A minibinder against an Mrr domain-containing protein

The surface covered by this binder was a mostly helical patch on a restriction endonuclease type IV Mrr domain-containing protein, with exposed nonpolar side chains in the middle and charged ones at either end. Structures and changes in binding all came from computation, not from experiment.

The target sequence: MRLRDGAADPGDRAAAPPGEPAVRATTDAVTAAVRHLRRLGHEDVRCTGRHSPSGTGLVGRGILAQVDPSPRPTTARDVECLWLAAMTESAGCLYFSVTGYDAEARVRADALDVPLFLLDPAGPARPVNGPADRA

The starting binder, 88 residues long: MEEKLEEYFKELRKMLTRYAEVLATFDDISEEEAIEMARTFFYNTEKKFLEENGISEEEINEEFKEIMGKLYAKAIDIIFKKREEKKR

The predicted pose of the binder on its target:
Amino acid sequence: MRLRDGAADPGDRAAAPPGEPAVRATTDAVTAAVRHLRRLGHEDVRCTGRHSPSGTGLVGRGILAQVDPSPRPTTARDVECLWLAAMTESAGCLYFSVTGYDAEARVRADALDVPLFLLDPAGPARPVNGPADRA
Amino acid sequence: MEEKLEEYFKELRKMLTRYAEVLATFDDISEEEAIEMARTFFYNTEKKFLEENGISEEEINEEFKEIMGKLYAKAIDIIFKKREEKKR
């Protein structure tokens, strides 16, 4: 049961302030990734609500995606983390990065059959590896 | 069914080994968490196979259960072994 402090405005919440640059970058990246996932046929995509240094998780029917809006390249560890989470749930996975992927991440993603995409805020996501070309 | 089952176990053994090896490299996952993740992976993978082939849990025979149990024990052993090697 949630405790309330008396006579606050009745049910009204102030509109969220305009996002800070980091929040806007994150929401732009998630929007682009969801748009791409819908283009691929995944229509029940929602955010997992998890915040992490590597970005935001998305969940759909039989898939798990990670959206990384950060300015640093995605690492092999990031790819492995997504892959583990997806395998645990017997789901497919897709990775979306704004900045790109380091060499080890690309090698690892190919080995684990993980689709990698590069997000373009102004256009469609672009496949980066073979698994993404087949997605 | 028998041929499809053999192919399933073959692929599962490969996937399980890869899963356990990758999982073991994560230092920020406790042993208890790793075991629970492996258990969940095993449960979901079995469930998917049964659903895809129209097999109810009541139709699972003892041989199937025995093979699955051995594969699970192997996965746990891999996780423990790899984590002990990293302590060095």

On the target, Trp83, Leu84, Met87 and Thr88 formed the middle of the patch, with Arg77, Glu80 and Cys81 at one end, Glu89 at the other and Leu112 alongside. The binder's first helix met it through Met15, Arg18, Tyr19, Val22, Leu23 and Thr25, the following loop through Phe26, and the second helix through Thr40, Phe41 and Asn44. Each variant was built on, and compared with, the best design up to that point, called the baseline.

With serine in place of Tyr19, the predicted verdict for binding was severe impairment. The tyrosine had lain against the target's Trp83, Leu84, Met87 and Thr88 and formed a hydrogen bond to Thr88. The variant could not be placed reliably on the target, probably because serine keeps a hydroxyl but has neither the reach nor the surface of the ring.

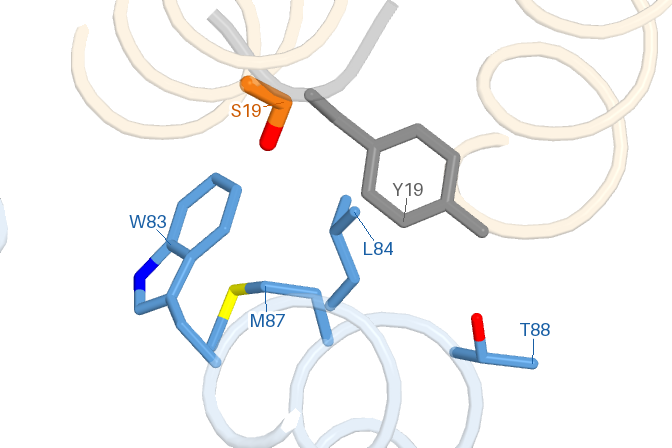
Serine in place of Tyr19 beside Trp83, Leu84, Met87 and Thr88, with the old side chain gray, the new one orange and target residues blue. Here and below, any dashes link polar atoms that lie close in one sampled model; the discussion ignores those that don't recur across predictions.

Tyrosine in place of Asn44 was, as modelled, a loss for binding. From the second helix, the asparagine had hydrogen-bonded to the backbone of the target's Thr88 and rested against Glu89. No trustworthy arrangement emerged for the variant, and a long, rigid ring seemed unlikely to reproduce the bond made by a compact amide.

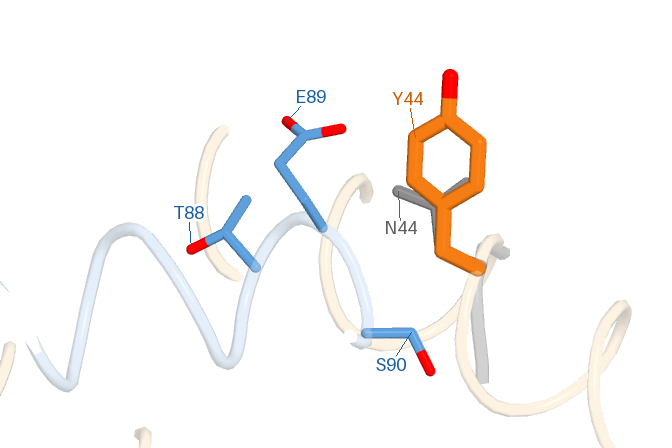
Tyrosine in place of Asn44, laid onto the earlier design's pose, near the target's Thr88, Glu89 and Ser90.

The variant with methionine in place of Leu23 looked like a far better binder than the baseline in the prediction. Both side chains packed against the target's Leu84. The binder's Met37 now reached Leu84 too, while Tyr19 lost contact with Trp83 and Val22 with Leu84. Flexible, unbranched methionine may have fitted around the target's leucine more comfortably, though the contacts alone did not explain so large a gain. This variant became the baseline.

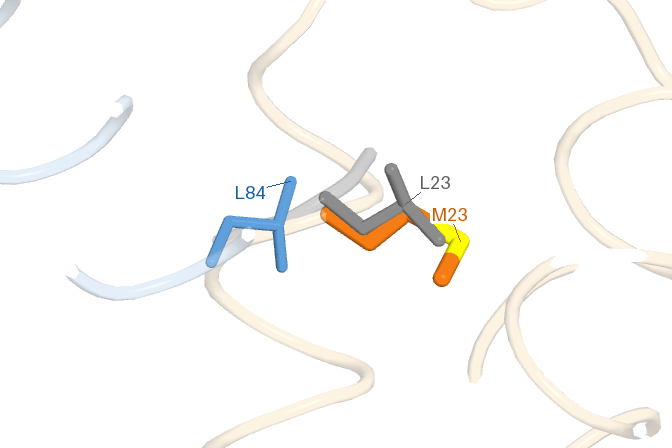
Methionine in place of Leu23, next to the target's Leu84.

Tyrosine in place of Arg18, together with alanine in place of Tyr19, sharply decreased the computed affinity. Arg18 had lain along the target's Trp83 and Leu112, and Tyr19 against Leu84, Met87 and Thr88. The complex no longer had a dependable pose. Given the serine result, removing the ring at position 19 could have been enough, so the effect of tyrosine at position 18 remained unknown.

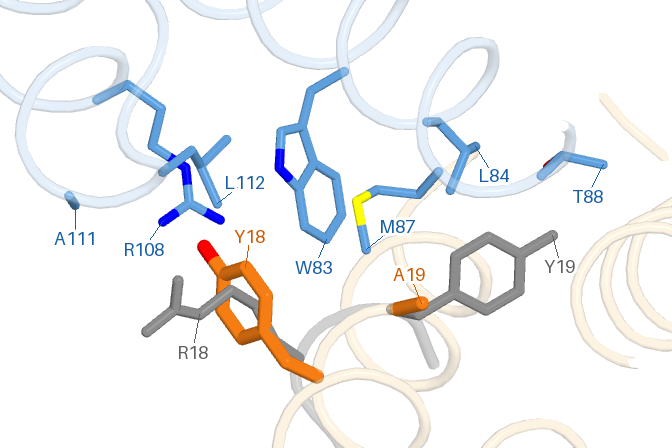
Tyrosine in place of Arg18 and alanine in place of Tyr19, laid onto the earlier design's pose, near target residues including Trp83, Leu84, Met87, Thr88 and Leu112.

For binding, serine in place of both Asn44 and Thr45 was predicted to be highly detrimental. Asn44 had supplied the hydrogen bond to the target's Thr88 backbone, whereas Thr45 only grazed Ser90. The variant's position on the target was uncertain. Serine may have been too short to make the asparagine's bond, but the two substitutions could not be judged separately.

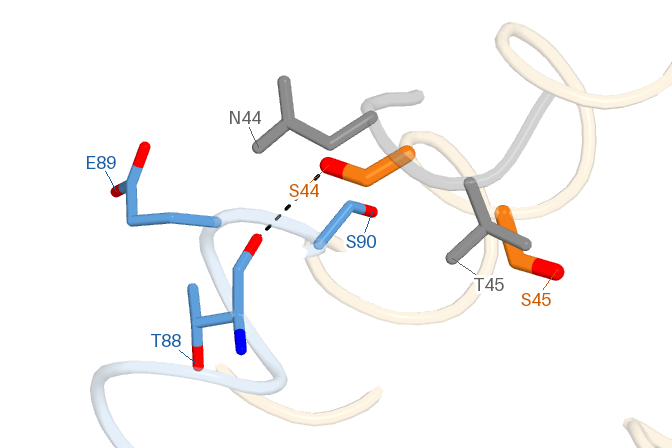
Serine in place of Asn44 and Thr45, near the target's Thr88, Glu89 and Ser90.

When glutamate was introduced in place of Val22, the computed result was impaired binding. Like the valine, it packed against the target's Glu80 and Trp83, and it added a salt bridge to Arg108. It also brought a negative charge close to Glu80. That repulsion, with the cost of drawing a carboxylate out of water, probably outweighed the new pairing.

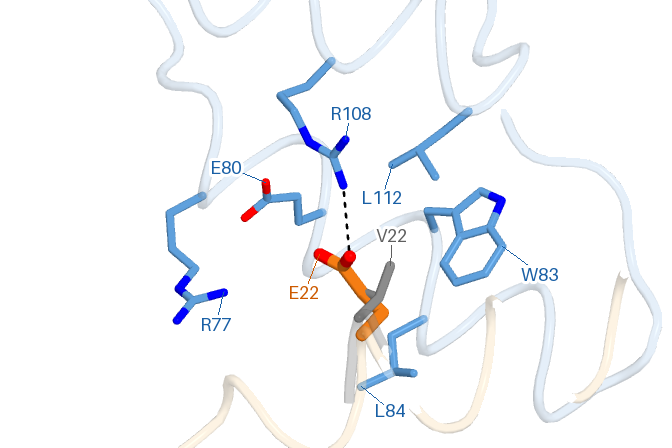
Glutamate in place of Val22, among target residues including Glu80, Trp83 and Arg108.

Tryptophan in place of Tyr19 came out of the modelling as a loss for binding. It kept the contacts with the target's Leu84 and Met87 and still hydrogen-bonded to Thr88, but no longer packed against that threonine, while the binder's Val22 regained Leu84. A large ring with a hydrogen-bond donor could apparently do part of tyrosine's job, though its shape seemed to fit less well.

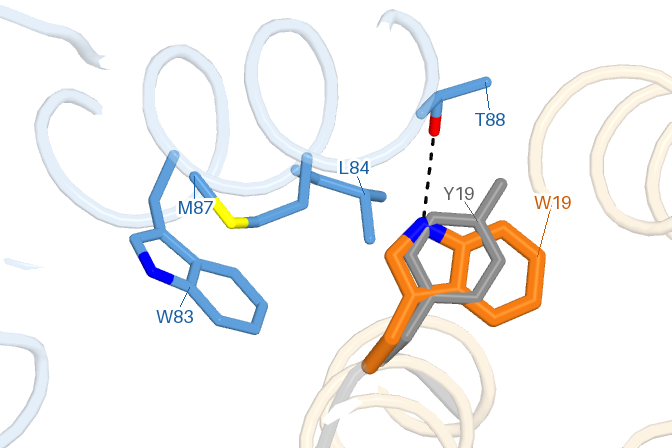
Tryptophan in place of Tyr19, with the old binder laid onto the new pose, beside the target's Trp83, Leu84, Met87 and Thr88.

Tried again, now alongside Met23, tyrosine in place of Asn44 looked like a far worse binder than the baseline in the model. It again removed the amide that bonded to the target's Thr88 backbone and touched Glu89, and again no convincing pose resulted. With both larger and smaller replacements faring badly, asparagine's particular length and polarity appeared to matter.

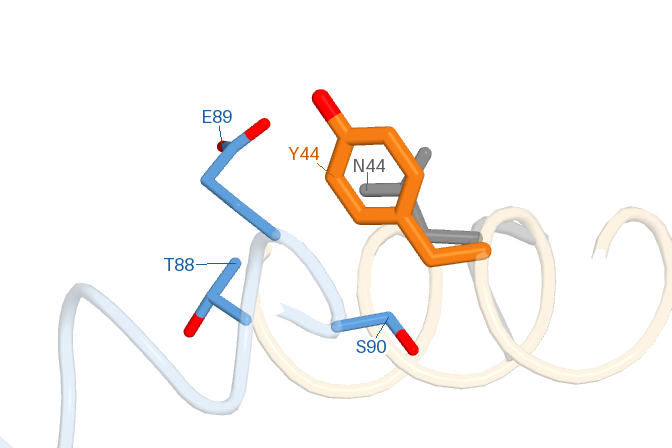
Tyrosine in place of Asn44 in the Met23 design, laid onto the earlier pose, near the target's Thr88, Glu89 and Ser90.

Valine in place of Ile29, combined with glycine in place of Met37, greatly decreased the expected affinity. Ile29, in the loop, had only brushed the target's Leu84, while Met37 had packed against it from the second helix. The variant had no well-defined placement. Glycine removes a side chain and tends to destabilize helices, making it the likelier cause, although neither substitution was tried alone.

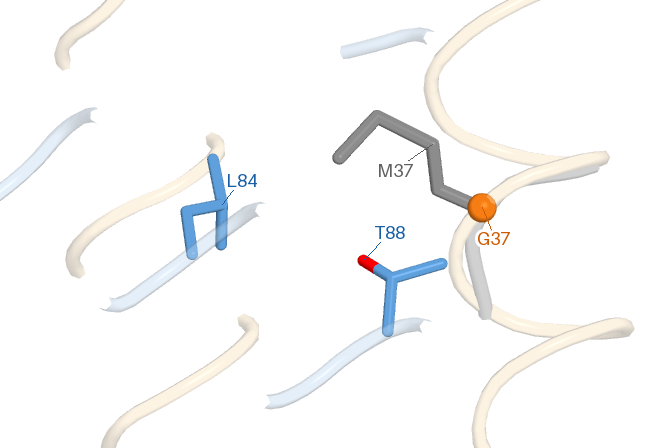
Glycine in place of Met37, near the target's Leu84 and Thr88.

Tyrosine in place of Phe26 was strongly detrimental to modelled binding. The loop's ring still met the target's Arg77, Cys81 and Leu84, but left Glu80. The binder's Thr25 lost a backbone hydrogen bond with Arg77, Tyr19 its packing on Thr88, and Asn44 its contact with Glu89. In exchange, Asp27 formed a salt bridge with Arg77, Tyr19 reached Trp83 and Val22 reached Leu84. Such scattered changes suggested that the added hydroxyl had shifted the binder's seating.

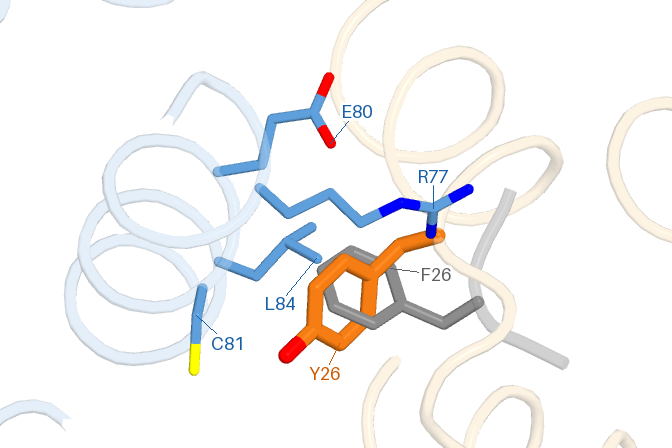
Tyrosine in place of Phe26, beside the target's Arg77, Glu80, Cys81 and Leu84.

With lysine in place of Arg18, the predicted verdict was essentially no change. Lysine lay against the target's Trp83 and Leu112 as arginine had, suggesting that either long, positively charged side chain could cover this edge. The baseline kept Arg18.

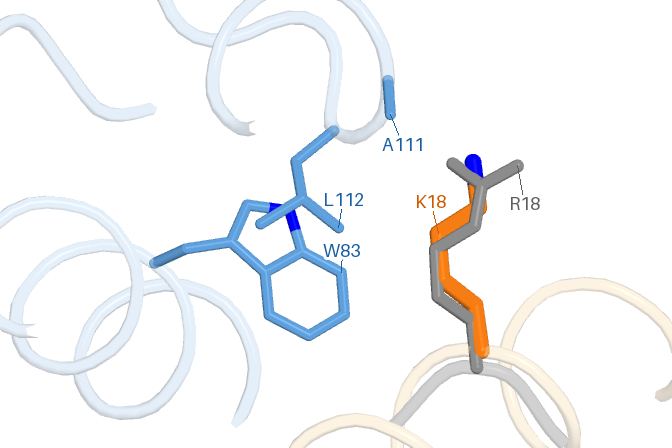
Lysine in place of Arg18, near the target's Trp83, Ala111 and Leu112.

As computed, phenylalanine in place of Tyr19 was a heavy loss for binding. The substitution removed only the hydroxyl that hydrogen-bonded to the target's Thr88, yet the binder could no longer be positioned with confidence. Tryptophan, which kept a bond there, had cost less, so a ring alone was apparently insufficient.

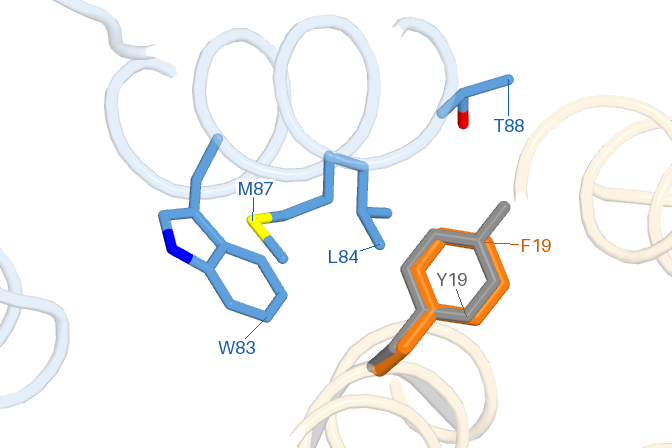
Phenylalanine in place of Tyr19, beside the target's Trp83, Leu84, Met87 and Thr88.

The variant with histidine in place of Phe26 and arginine in place of Thr40 looked like a better binder than the baseline in the prediction. Histidine kept the ring's contacts with the target's Arg77, Glu80, Cys81 and Leu84 and added a hydrogen bond to Glu80. Arginine kept the contact with Thr88 and added a salt bridge to Glu89. Elsewhere, the binder's Val22 regained Leu84, Met37 left it, and Tyr19 and Phe41 stopped packing against Thr88. Each substitution gave a target glutamate a partner, so either or both could have helped. Both were carried forward.

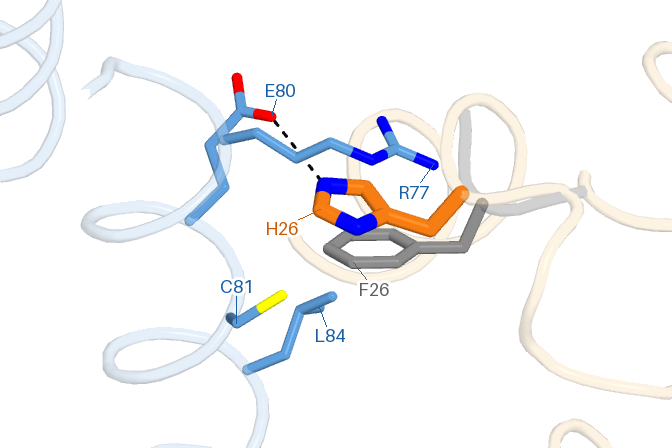
Histidine in place of Phe26, beside the target's Arg77, Glu80, Cys81 and Leu84.

Glycine in place of Val22 steeply decreased the predicted affinity. Valine had filled the space against the target's Glu80, Trp83 and Leu84, and without it no reliable complex was obtained. Glycine probably left a hollow and loosened the first helix. Together with the glutamate result, this pointed to a need for uncharged bulk here.

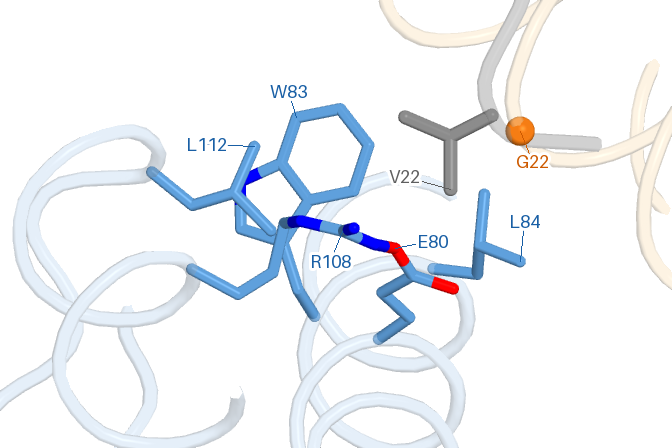
Glycine in place of Val22, among target residues including Glu80, Trp83 and Leu84.

For binding, isoleucine in place of Ala20 was computed to be beneficial. Neither residue made a consistent contact with the target, so the contacts offered no explanation. The larger side chain may have firmed up the binder's own packing next to Tyr19, but that was conjecture. Ile20 joined the baseline.

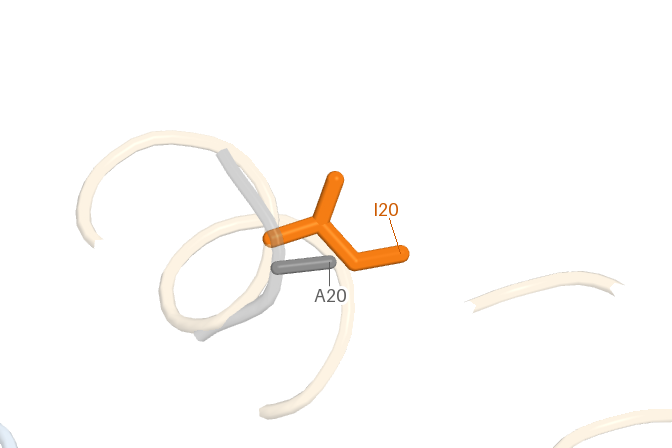
Isoleucine in place of Ala20, with no target residue close enough to be drawn.

When histidine went in place of Arg40, the modelled verdict was little or no change. It still touched the target's Thr88 but gave up the salt bridge to Glu89, while the binder's Tyr19 regained its packing on Thr88 and Met23 lost Leu84. The salt bridge therefore seemed dispensable, hinting that His26 had mattered more in the earlier pair. Arg40 stayed.

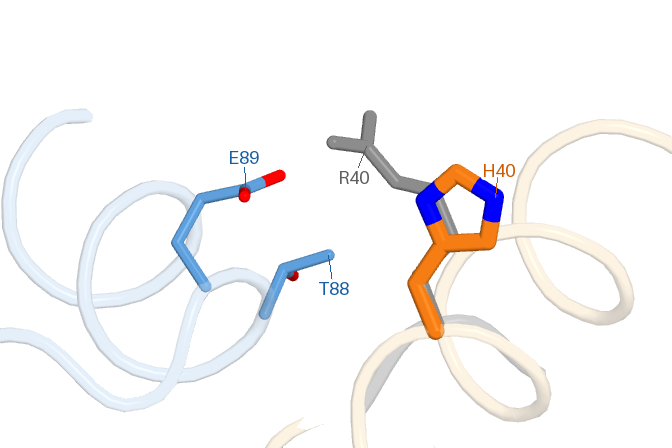
Histidine in place of Arg40, near the target's Thr88 and Glu89.

Threonine in place of Tyr43 was a non-event for predicted binding. Although it neighboured Asn44 in the second helix, position 43 had no lasting contact with the target before or after, which fitted its tolerance of a much smaller side chain. The substitution was not kept.

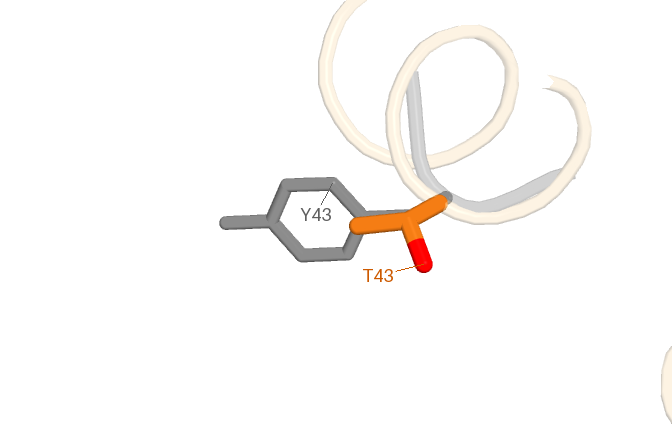
Threonine in place of Tyr43, with no target residue near enough to be shown.

In the model, the variant with glutamine in place of Thr45 looked neither better nor worse than the baseline. Both residues merely skimmed the target's Ser90. The binder's Met15 picked up Met87 and Met23 lost Leu84, with no evident net effect. Thr45 was retained, and this tolerance made Asn44 the likelier source of the loss in the double serine variant.

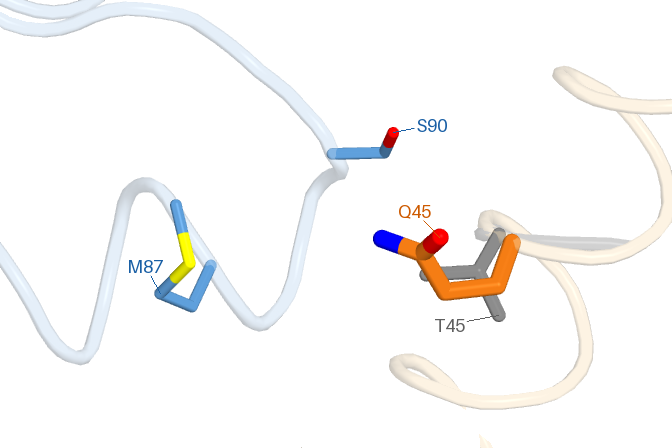
Glutamine in place of Thr45, near the target's Met87 and Ser90.

Glutamine in place of Tyr19 greatly decreased the computed affinity. Tyrosine had packed against the target's Trp83, Leu84 and Met87 and hydrogen-bonded to Thr88, whereas glutamine made only glancing contact with Trp83, Leu84 and Thr88. The binder's His26 also lost Leu84, although Met15 reached Met87. A flexible polar group apparently could not stand in for a broad ring carrying one.

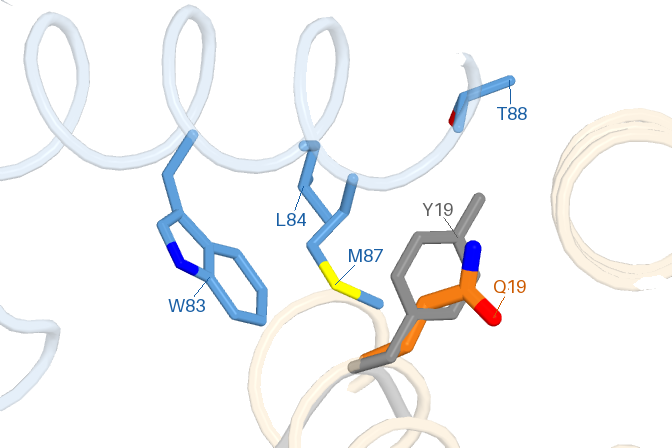
Glutamine in place of Tyr19, beside the target's Trp83, Leu84, Met87 and Thr88.

The best design overall carried Ile20, Met23, His26 and Arg40. It was predicted to bind far better than the starting design, with a confidently modelled interface in which His26 hydrogen-bonded to both Arg77 and Glu80 of the target, and the binder's Asp28 formed a salt bridge with Arg77.

Its sequence: MEEKLEEYFKELRKMLTRYIEVMATHDDISEEEAIEMARRFFYNTEKKFLEENGISEEEINEEFKEIMGKLYAKAIDIIFKKREEKKR

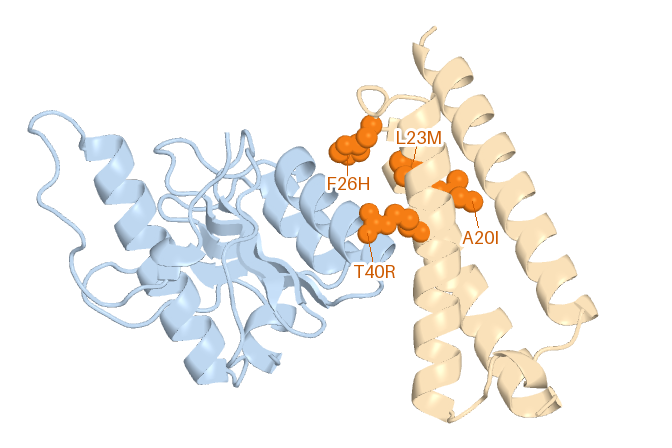
The whole final complex, with the target pale blue, the binder pale orange and side chains that differ from the start shown as orange spheres.

The predictions favored a binder that covered the target's Trp83, Leu84 and Met87 with closely fitting side chains and made two hydrogen bonds to Thr88. One came from the binder's Tyr19, where both ring and hydroxyl appeared necessary and every replacement fared worse. The other ran from Asn44 to the Thr88 backbone. Between and around these anchors, the models preferred uncharged valine at binder position 22 and methionine over leucine at 23, with Met37 and Phe41 adding nonpolar cover and isoleucine at 20 helping without steady target contact.

At the ends of the patch, the predictions favored a compact polar ring, histidine, at binder position 26 facing the target's Arg77 and Glu80, though it was only tried together with Arg40. There was more freedom at binder position 18, which took arginine or lysine, at 40, which took arginine or histidine, and at 43 and 45. The models argued against replacing Tyr19 or Asn44, lengthening the ring at 26 to tyrosine, putting a negative charge at 22 beside the target's Glu80, and cutting helical interface residues back to glycine.